The target is a DUF3301 domain-containing protein from Pseudomonadota: MFELTLLIILGFIAAYWYNQTKAIEQVRRLGKQLTRERGWAFLDDSVVQKTCKLKSRLGRMAVYRVFDFEFSDTDANRHSGHIKHHGGVVIEIQFNHGSDIETLRLKRF

The starting antibody Fv, with heavy (H:) and light (L:) chains each numbered sequentially: VH: EVQLVESGGGLVQPGGSLRLSCAASGFTFSDYKMNWVRQAPGKGLEWVSWILAPDSIIYYADSVKGRFTISRDNAKNSLSLQMNSLRDEDTAVYYCARNPGDKPGGGMDVWGQGTTVTVSS VL: DIQMTQSPSSVSASVGDRVTITCRASQGISNLLAWYQQKPGKAPKFLIYAASKLQSGVPSRFSGSGSGTDFTLTISSLQPEDFATYYCLQSRSYAYTFGGGTKVEIK

Predicted starting complex, target first:
């Protein structure tokens, strides 16, 4: 009884870490791609998960995460942004570049 | 060596559908953001849509939202544009184009030859 | 969306002339502007990126300048093969926008 319960708990922990690792990888890849085309640099080590919860997406419960990140502009100034990740996909990206706040939201079409 | 080849253009009636394809070669397709750009006869260039590499992040021009669907198959090095509810104003040469990975402000560095779509009664 | 206003819409010039084409953005785009050359029946050819940097294989008579909202493409000594339509493109925003084009005609 105790041993089976422990194995189930370990299985959930492993699934959580796998899911989180995939989400972080997507965030880094996307952040690098979008910053590079503007001559900016995405700061890989700056990615921090701020939120992790279950929310309904398309009628199913899925893990919702918000990641904060930083990027460096062409003048080497650091700026912040966030990425919202829900159900295995990125749904929002925001870059805060001084007074310019740029938001890209995924439209499912 | 880097090459993009479009196909699938043709004549279609208004309200019809057509699917364009773009075959890529000579580069690691899955690393690059890809675009569709069109040019109506005698007119300037108009950007249609882009799709990021593997993350399904897509952006459309307002003129095609809800009617066109961009997609990619990285295993086949193929970009596609599904065009539904076609209108006369969608008549154009459609180009497939790649964003450079290392050139900020480069827009689109490699273009295909284009494929012609004619929407006519 | 960011609007790109390109001028003039056409220019007639002789071989050897200096030709200047301008693009103006409706808001600041930093240096995220590219220039393209398009000959009739052909796909656009990539000339300049980051407002001022020449793509490999582009003749040195082409140059670009500008930052923010006002940008210029200059052909220092027009050649017969430079007959074409030229477009600017901004890639600062997610919705890319081209200028209306400038047709360069050889007298």
């Amino acid at each position: 009884m105790f041993e089976l319960t422990l194995l189930i708990i370990l299985g959930f922990i492993a699934a959580y870490w796998y899911n989180q690792t995939k989400a972080i990888e997507q965030v880094r890849r996307l952040g690098k791609q979008l910053t590079r085309e503007r001559g900016w640099a995405f700061l890989d080590d700056s990615v921090v998960q701020k939120t992790c919860k279950l929310k309904s997406r398309l009628g199913r419960m899925a893990v919702y995460r918000v990641f904060d990140f930083e990027f460096s502009d062409t003048d080497a100034n650091r700026h912040s942004g966030h990425i919202k990740h829900h159900g295995g996909v990125v749904i929002e990206i925001q870059f805060n570049h001084g007074s310019d706040i740029e938001t890209l939201r995924l439209k499912r079409f | 060596e880097v090459q993009l080849v479009e196909s699938g253009g043709g004549l279609v009636q208004p309200g019809g559908s057509l699917r364009l394809s773009c075959a890529a070669s000579g580069f690691t397709f899955s690393d690059y953001k890809m675009n569709w750009v069109r040019q109506a006869p005698g007119k300037g260039l108009e950007w249609v849509s882009w799709i990021l590499a593997p993350d399904s992040i897509i952006y459309y021009a307002d003129s095609v939202k809800g009617r066109f669907t961009i997609s990619r198959d990285n295993a086949k090095n193929s970009l596609s544009l599904q065009m539904n509810s076609l209108r006369d104003e969608d008549t154009a040469v459609y180009y497939c184009a790649r964003n450079p990975g290392d050139k900020p402000g480069g827009g689109m560095d490699v273009w295909g030859q284009g494929t012609t779509v004619t929407v006519s009664s | 969306d960011i609007q790109m206003t390109q001028s003039p819409s056409s220019v007639s010039a002789s071989v050897g002339d200096r030709v200047t084409i301008t693009c103006r953005a409706s808001q600041g785009i930093s240096n995220l502007l590219a220039w393209y050359q398009q000959k009739p029946g052909k796909a656009p050819k990539f000339l300049i990126y980051a407002a001022s940097k020449l793509q490999s294989g582009v003749p040195s008579r082409f140059s670009g300048s500008g930052s923010g909202t006002d940008f210029t493409l200059t052909i220092s000594s027009l050649q017969p093969e430079d007959f074409a339509t030229y477009y600017c493109l901004q890639s600062r925003s997610y919705a890319y926008t081209f200028g209306g084009g400038t047709k360069v005609e050889i007298k």

All structures and binding effects described here come from computation, not experiment.

Round 1 introduces H:A53D and H:D102E, which together are predicted to be neutral. In CDR-H2, H:A53 only grazes target Q33, whereas the aspartate forms a salt bridge with R29 (target residues carry no prefix). In CDR-H3, H:D102 has no lasting contact, and the longer glutamate just reaches R36. The hydrogen bond from L:Y96 to E37 is lost, perhaps offsetting the new bridge. The starting design remains the running best.

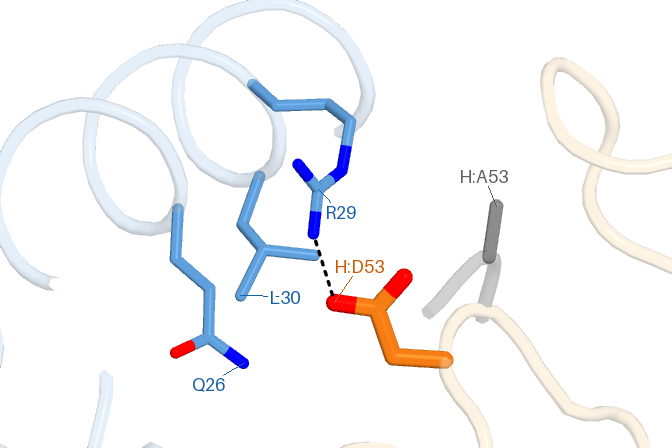
H:A53D near Q26, R29 and L30, with the old side chain gray, the new one orange and target residues blue. These views use one predicted model apiece and draw its polar contacts as dashes; some don't hold up in repeat predictions, and the text doesn't count them.

In round 2, H:L52V and L:L32K sharply decrease predicted affinity. H:L52 normally rests against the target helix at L30, Q33 and L34, while L:L32 in CDR-L1 lies against R38. The variant has no reliable pose, but valine may be too short for the helix, and lysine may repel R38. Neither mutation is kept.

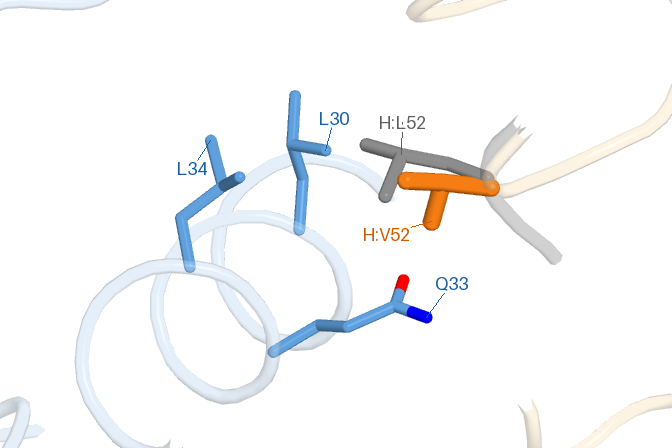
H:L52V laid onto the earlier pose, beside target L30, Q33 and L34.

Round 3 pairs H:K33Y with L:R92D and is far inferior by the score. In the running best, H:K33 in CDR-H1 forms a salt bridge with E37. L:R92 in CDR-L3 forms another with E102 and makes a backbone hydrogen bond to R38, despite their like charges. The variant cannot be placed with confidence, plausibly because both positive partners are gone and an aspartate would face E102.

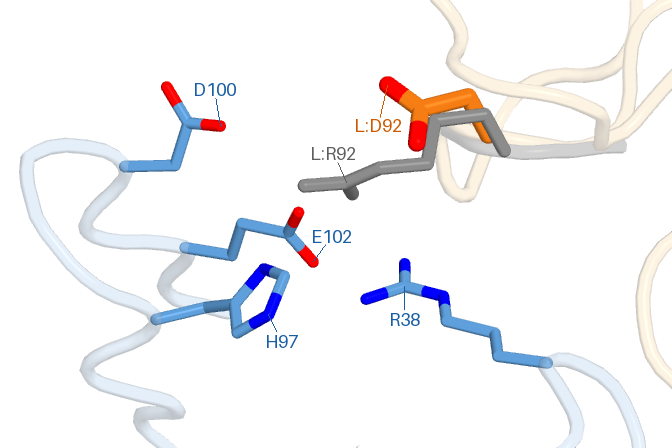
L:R92D laid onto the earlier pose, among target R38, H97, D100 and E102.

With L:R92N and L:Y94W in round 4, predicted affinity is essentially unchanged. Asparagine keeps the backbone hydrogen bond to R38, shedding both the nearby like charge and the E102 salt bridge. Where L:Y94 contacts L104, tryptophan also covers L34, R38 and F95 and hydrogen-bonds to E102. These gains may compensate for the missing bridge, but the running best stays as it is.

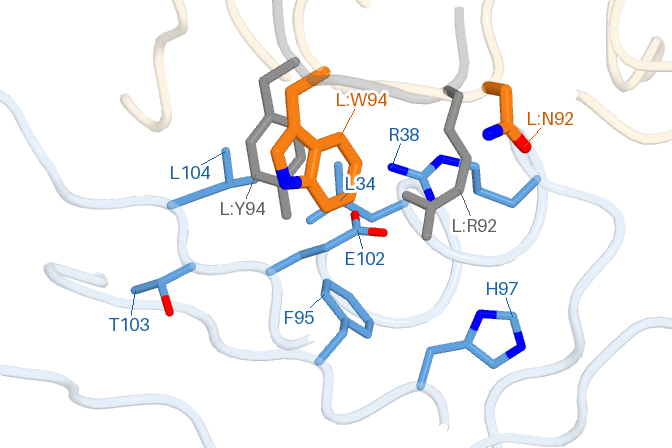
L:Y94W and L:R92N with target L34, R38, F95, E102 and L104.

Round 5 tries H:N99K with L:R92T, and the variant is predicted to bind far more weakly. H:N99 in CDR-H3 only brushes E37, and although lysine might complement that acid, no dependable pose emerges. Crowding by the longer side chain or loss of the bridge from L:R92 to E102 could be responsible.

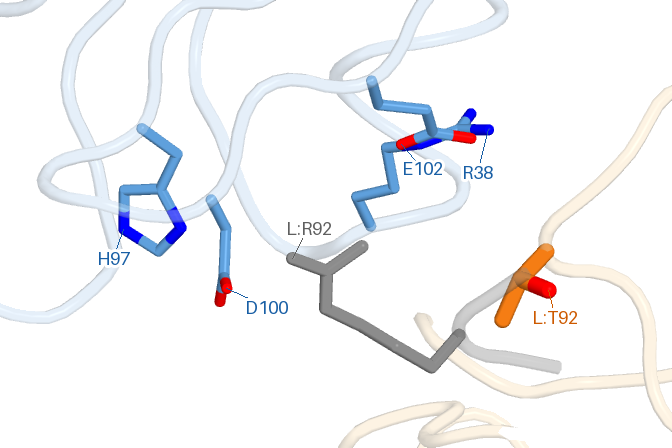
L:R92T beside target R38, H97, D100 and E102.

In round 6, H:K33S with L:R92T is predicted to be strongly deleterious. Short hydroxyl side chains replace the salt-bridge partners of E37 and E102, and the binding geometry becomes uncertain. As in round 3, removing both positive charges appears costly, though their separate contributions are unknown.

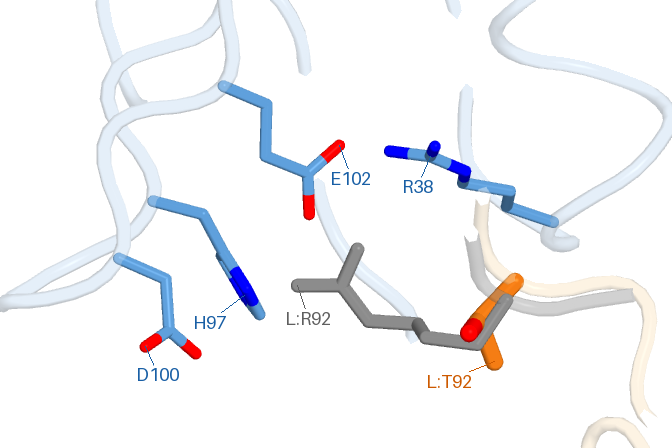
L:R92T superimposed on the earlier pose, with target R38, H97, D100 and E102.

Round 7 combines H:I57M and L:R92S, and the modelled interface deteriorates severely. H:I57 in CDR-H2 sits in a hydrophobic patch formed by L30, V90, L104 and L106. Flexible methionine may fit it less well, and serine cannot form a salt bridge with E102, but there is no trustworthy pose to check either idea.

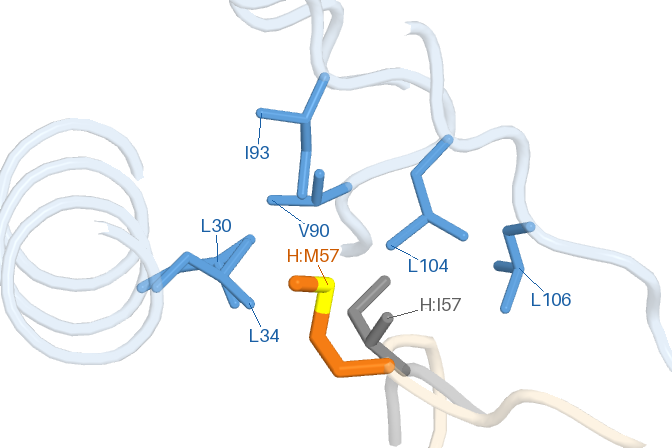
H:I57M laid onto the earlier pose, near target L30, L34, V90, I93, L104 and L106.

Round 8 combines H:D102E and L:Y94L, and the modelled interface improves greatly. H:E102 again just reaches R36, while L:L94 extends the tyrosine's contact with L104 to include L106. The pose shifts: H:L52 gains R29, and H:S56 and H:I57 meet Q26, while H:I57 leaves V90 and L104, and H:Y59 also leaves L104. Leucine plausibly suits the aliphatic surface of this strand, although neither mutation is tested alone. Both enter the new running best.

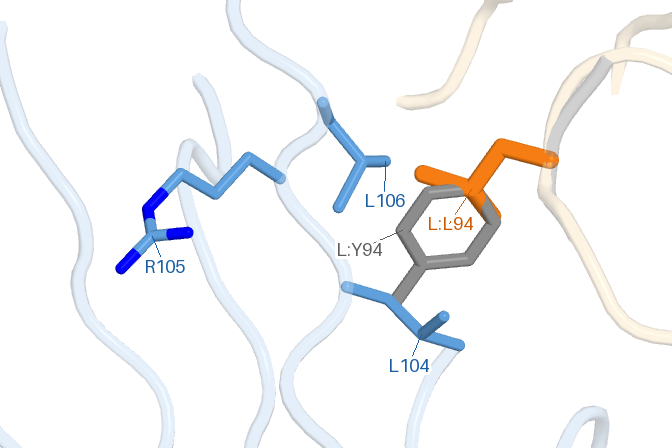
L:Y94L with target L104, R105 and L106, the old binder laid onto the new pose.

H:S56G and L:L32F, in round 9, are far inferior to this running best by the score. The original residues contact Q26 and R38 respectively, and the variant finds no convincing pose. Glycine may loosen CDR-H2, or the phenyl ring may be too bulky beside R38.

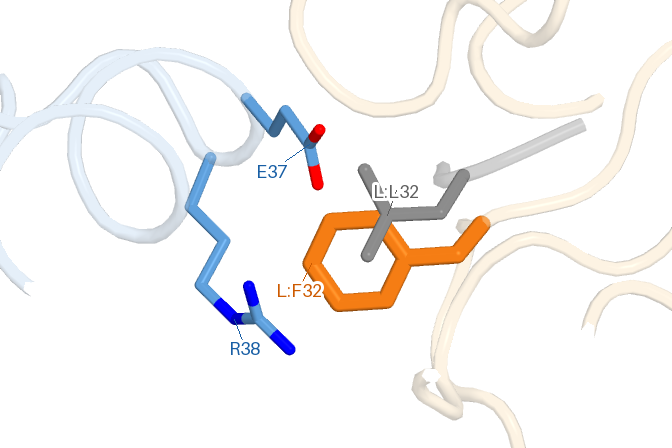
L:L32F next to target E37 and R38.

Round 10 brings H:L52Y and H:G101Q, with a large decrease in predicted affinity. H:L52 now lies against R29, L30 and Q33, and H:G101 in CDR-H3 makes a backbone hydrogen bond to R36. The variant's placement is unresolved. Tyrosine could overfill the space against the helix, or glutamine could disturb the loop.

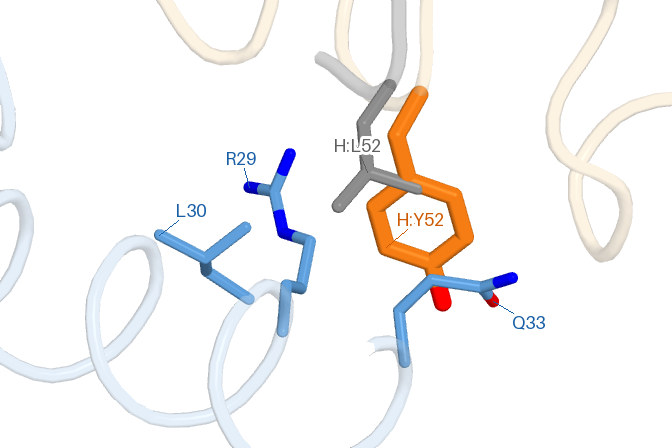
H:L52Y beside target R29, L30 and Q33.

The round 11 variant, H:L52I with H:I57M, is predicted to bind more weakly. H:I52 retains Q33 but loses R29 and L30, while H:M57 keeps Q26 and L30 but also loses R29. The H:G101 bond to R36 disappears, although L:Y96 regains its bond to E37. Since both replacements are hydrophobic, side-chain shape seems to matter along this helix.

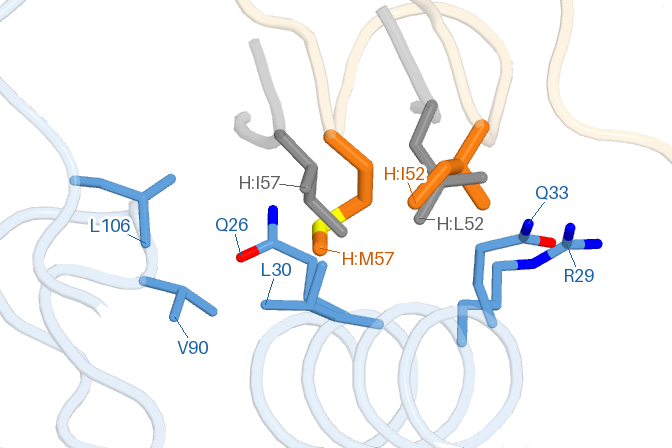
H:I57M and H:L52I with target Q26, R29, L30, Q33, V90 and L106.

In round 12, H:A53D with H:K103Q is predicted to be beneficial. Where alanine has no persistent contact, H:D53 rests against Q26, hydrogen-bonds to it and forms a salt bridge with R29. Nearby, H:D55 gains a salt bridge with K22, and H:S56 adds a hydrogen bond to Q26 and a main-chain bond with V90, though H:I57 loses R29. In CDR-H3, H:Q103 skims R36 just as lysine does.

The contacts point to the aspartate, but it belongs to a neutral pair in round 1. Its value may therefore depend on the shifted pose, or removing a positive charge near R36 may contribute. Both mutations join the running best.

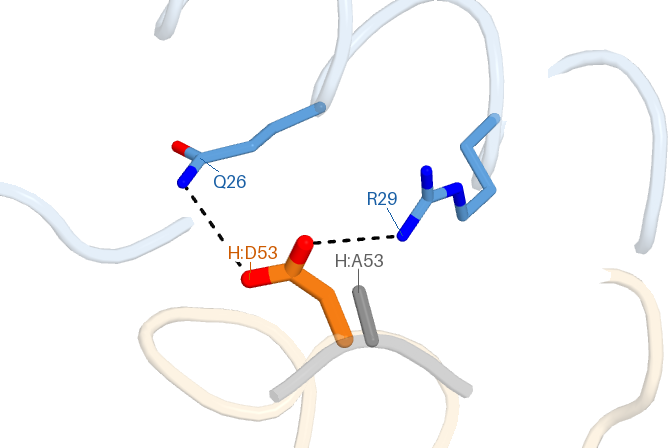
H:A53D with target Q26 and R29.

Round 13 tests H:G101I and L:Y96H, and the result is about level by the score. Isoleucine trades the glycine's backbone hydrogen bond to R36 for packing against the same residue. In CDR-L3, histidine gives up the tyrosine's marginal contact with E37. These positions appear to allow some variation, but the pair is not carried forward.

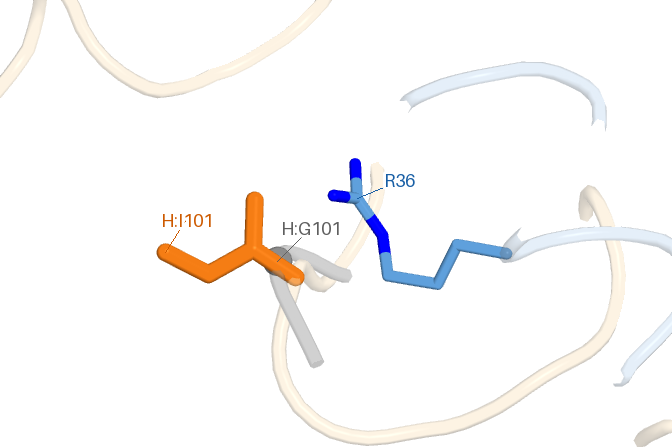
H:G101I beside target R36.

With H:P104A and H:G106K in round 14, predicted affinity decreases steeply. In CDR-H3, the proline lightly touches R36, E37 and G39, and its replacement settles against G39. H:G106 brushes E37, yet lysine there finds no steady partner. L:Y96 recovers its bond to E37, but CDR-H2 loses the H:D55 bridge to K22 and the contacts of H:S56 and H:I57 with V90, which the running best has. Proline and glycine may shape CDR-H3 in a way that positions the rest of the interface.

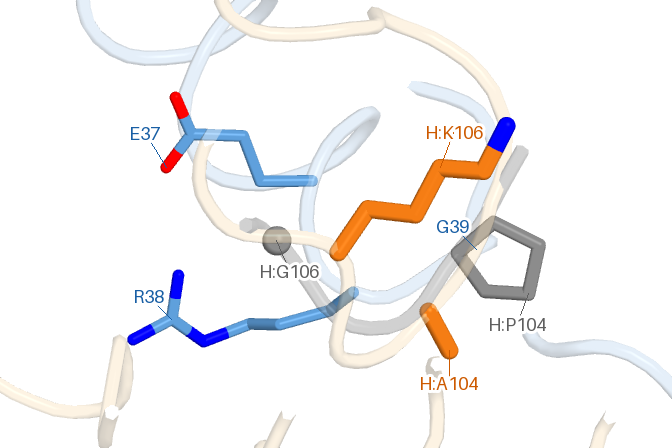
H:P104A and H:G106K near target E37, R38 and G39, the old binder laid onto the new pose.

Round 15 introduces H:D53Q and H:S56M, and the modelled interface deteriorates. Glutamine only grazes E25, Q26 and R29, without the aspartate's hydrogen bond or salt bridge. Methionine still touches Q26 but loses the serine's contact with V89 and its hydrogen bonds to Q26 and V90. The H:D55 bridge to K22 also goes, and a new backbone hydrogen bond from H:S30 to R29 apparently does not compensate. This stretch seems better served by short polar side chains.

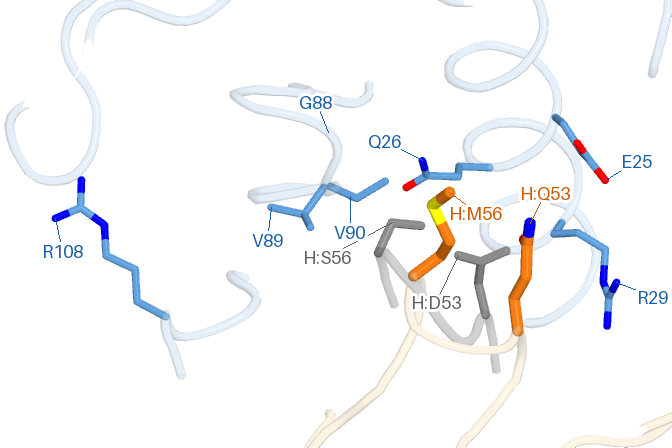
H:S56M and H:D53Q with target E25, Q26, R29, V89 and V90.

The best design overall is that of round 12, carrying H:A53D, H:D102E, H:K103Q and L:Y94L. It has a confidently modelled interface and is predicted to bind far more tightly than the start: VH: EVQLVESGGGLVQPGGSLRLSCAASGFTFSDYKMNWVRQAPGKGLEWVSWILDPDSIIYYADSVKGRFTISRDNAKNSLSLQMNSLRDEDTAVYYCARNPGEQPGGGMDVWGQGTTVTVSS VL: DIQMTQSPSSVSASVGDRVTITCRASQGISNLLAWYQQKPGKAPKFLIYAASKLQSGVPSRFSGSGSGTDFTLTISSLQPEDFATYYCLQSRSLAYTFGGGTKVEIK

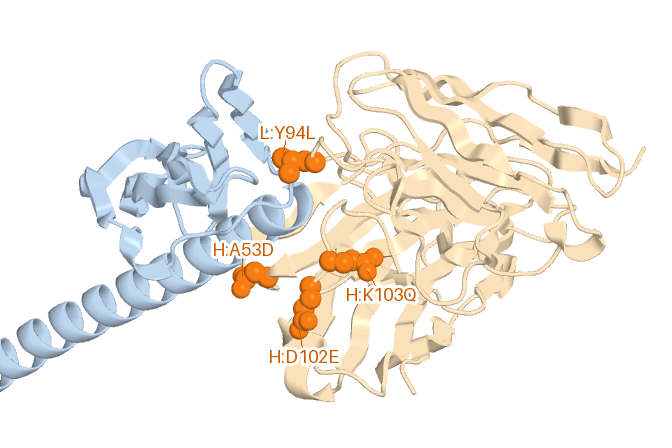
The final complex, with the target pale blue, the binder pale orange and side chains that differ from the start as orange spheres.

Against this target, the predictions favor a CDR-H2 that meets the helix with both acidic and aliphatic side chains. H:D53 and H:D55 pair with R29 and K22, the small H:S56 hydrogen-bonds to Q26 and V90, and H:L52 and H:I57 cover the surface around L30. Further along, they favor positive charge at H:K33 for E37, leucine at L:L32 against E37 and R38, and CDR-H3 backbone bonds from H:G101 to R36 and H:G105 to E37. On the strand, the aliphatic L:L94 lies along L104 to L106, and L:R92 pairs with D100 and E102, although asparagine is tolerated there alongside L:Y94W in the starting design.

Because mutations come in pairs, the warnings for single positions are inferences. The predictions disfavor removing the positive partners of E37 and E102 together, reshaping H:L52 or H:I57, putting charge or an aromatic ring at L:L32, lengthening H:D53 and H:S56, and replacing the proline and glycine that flank H:G105.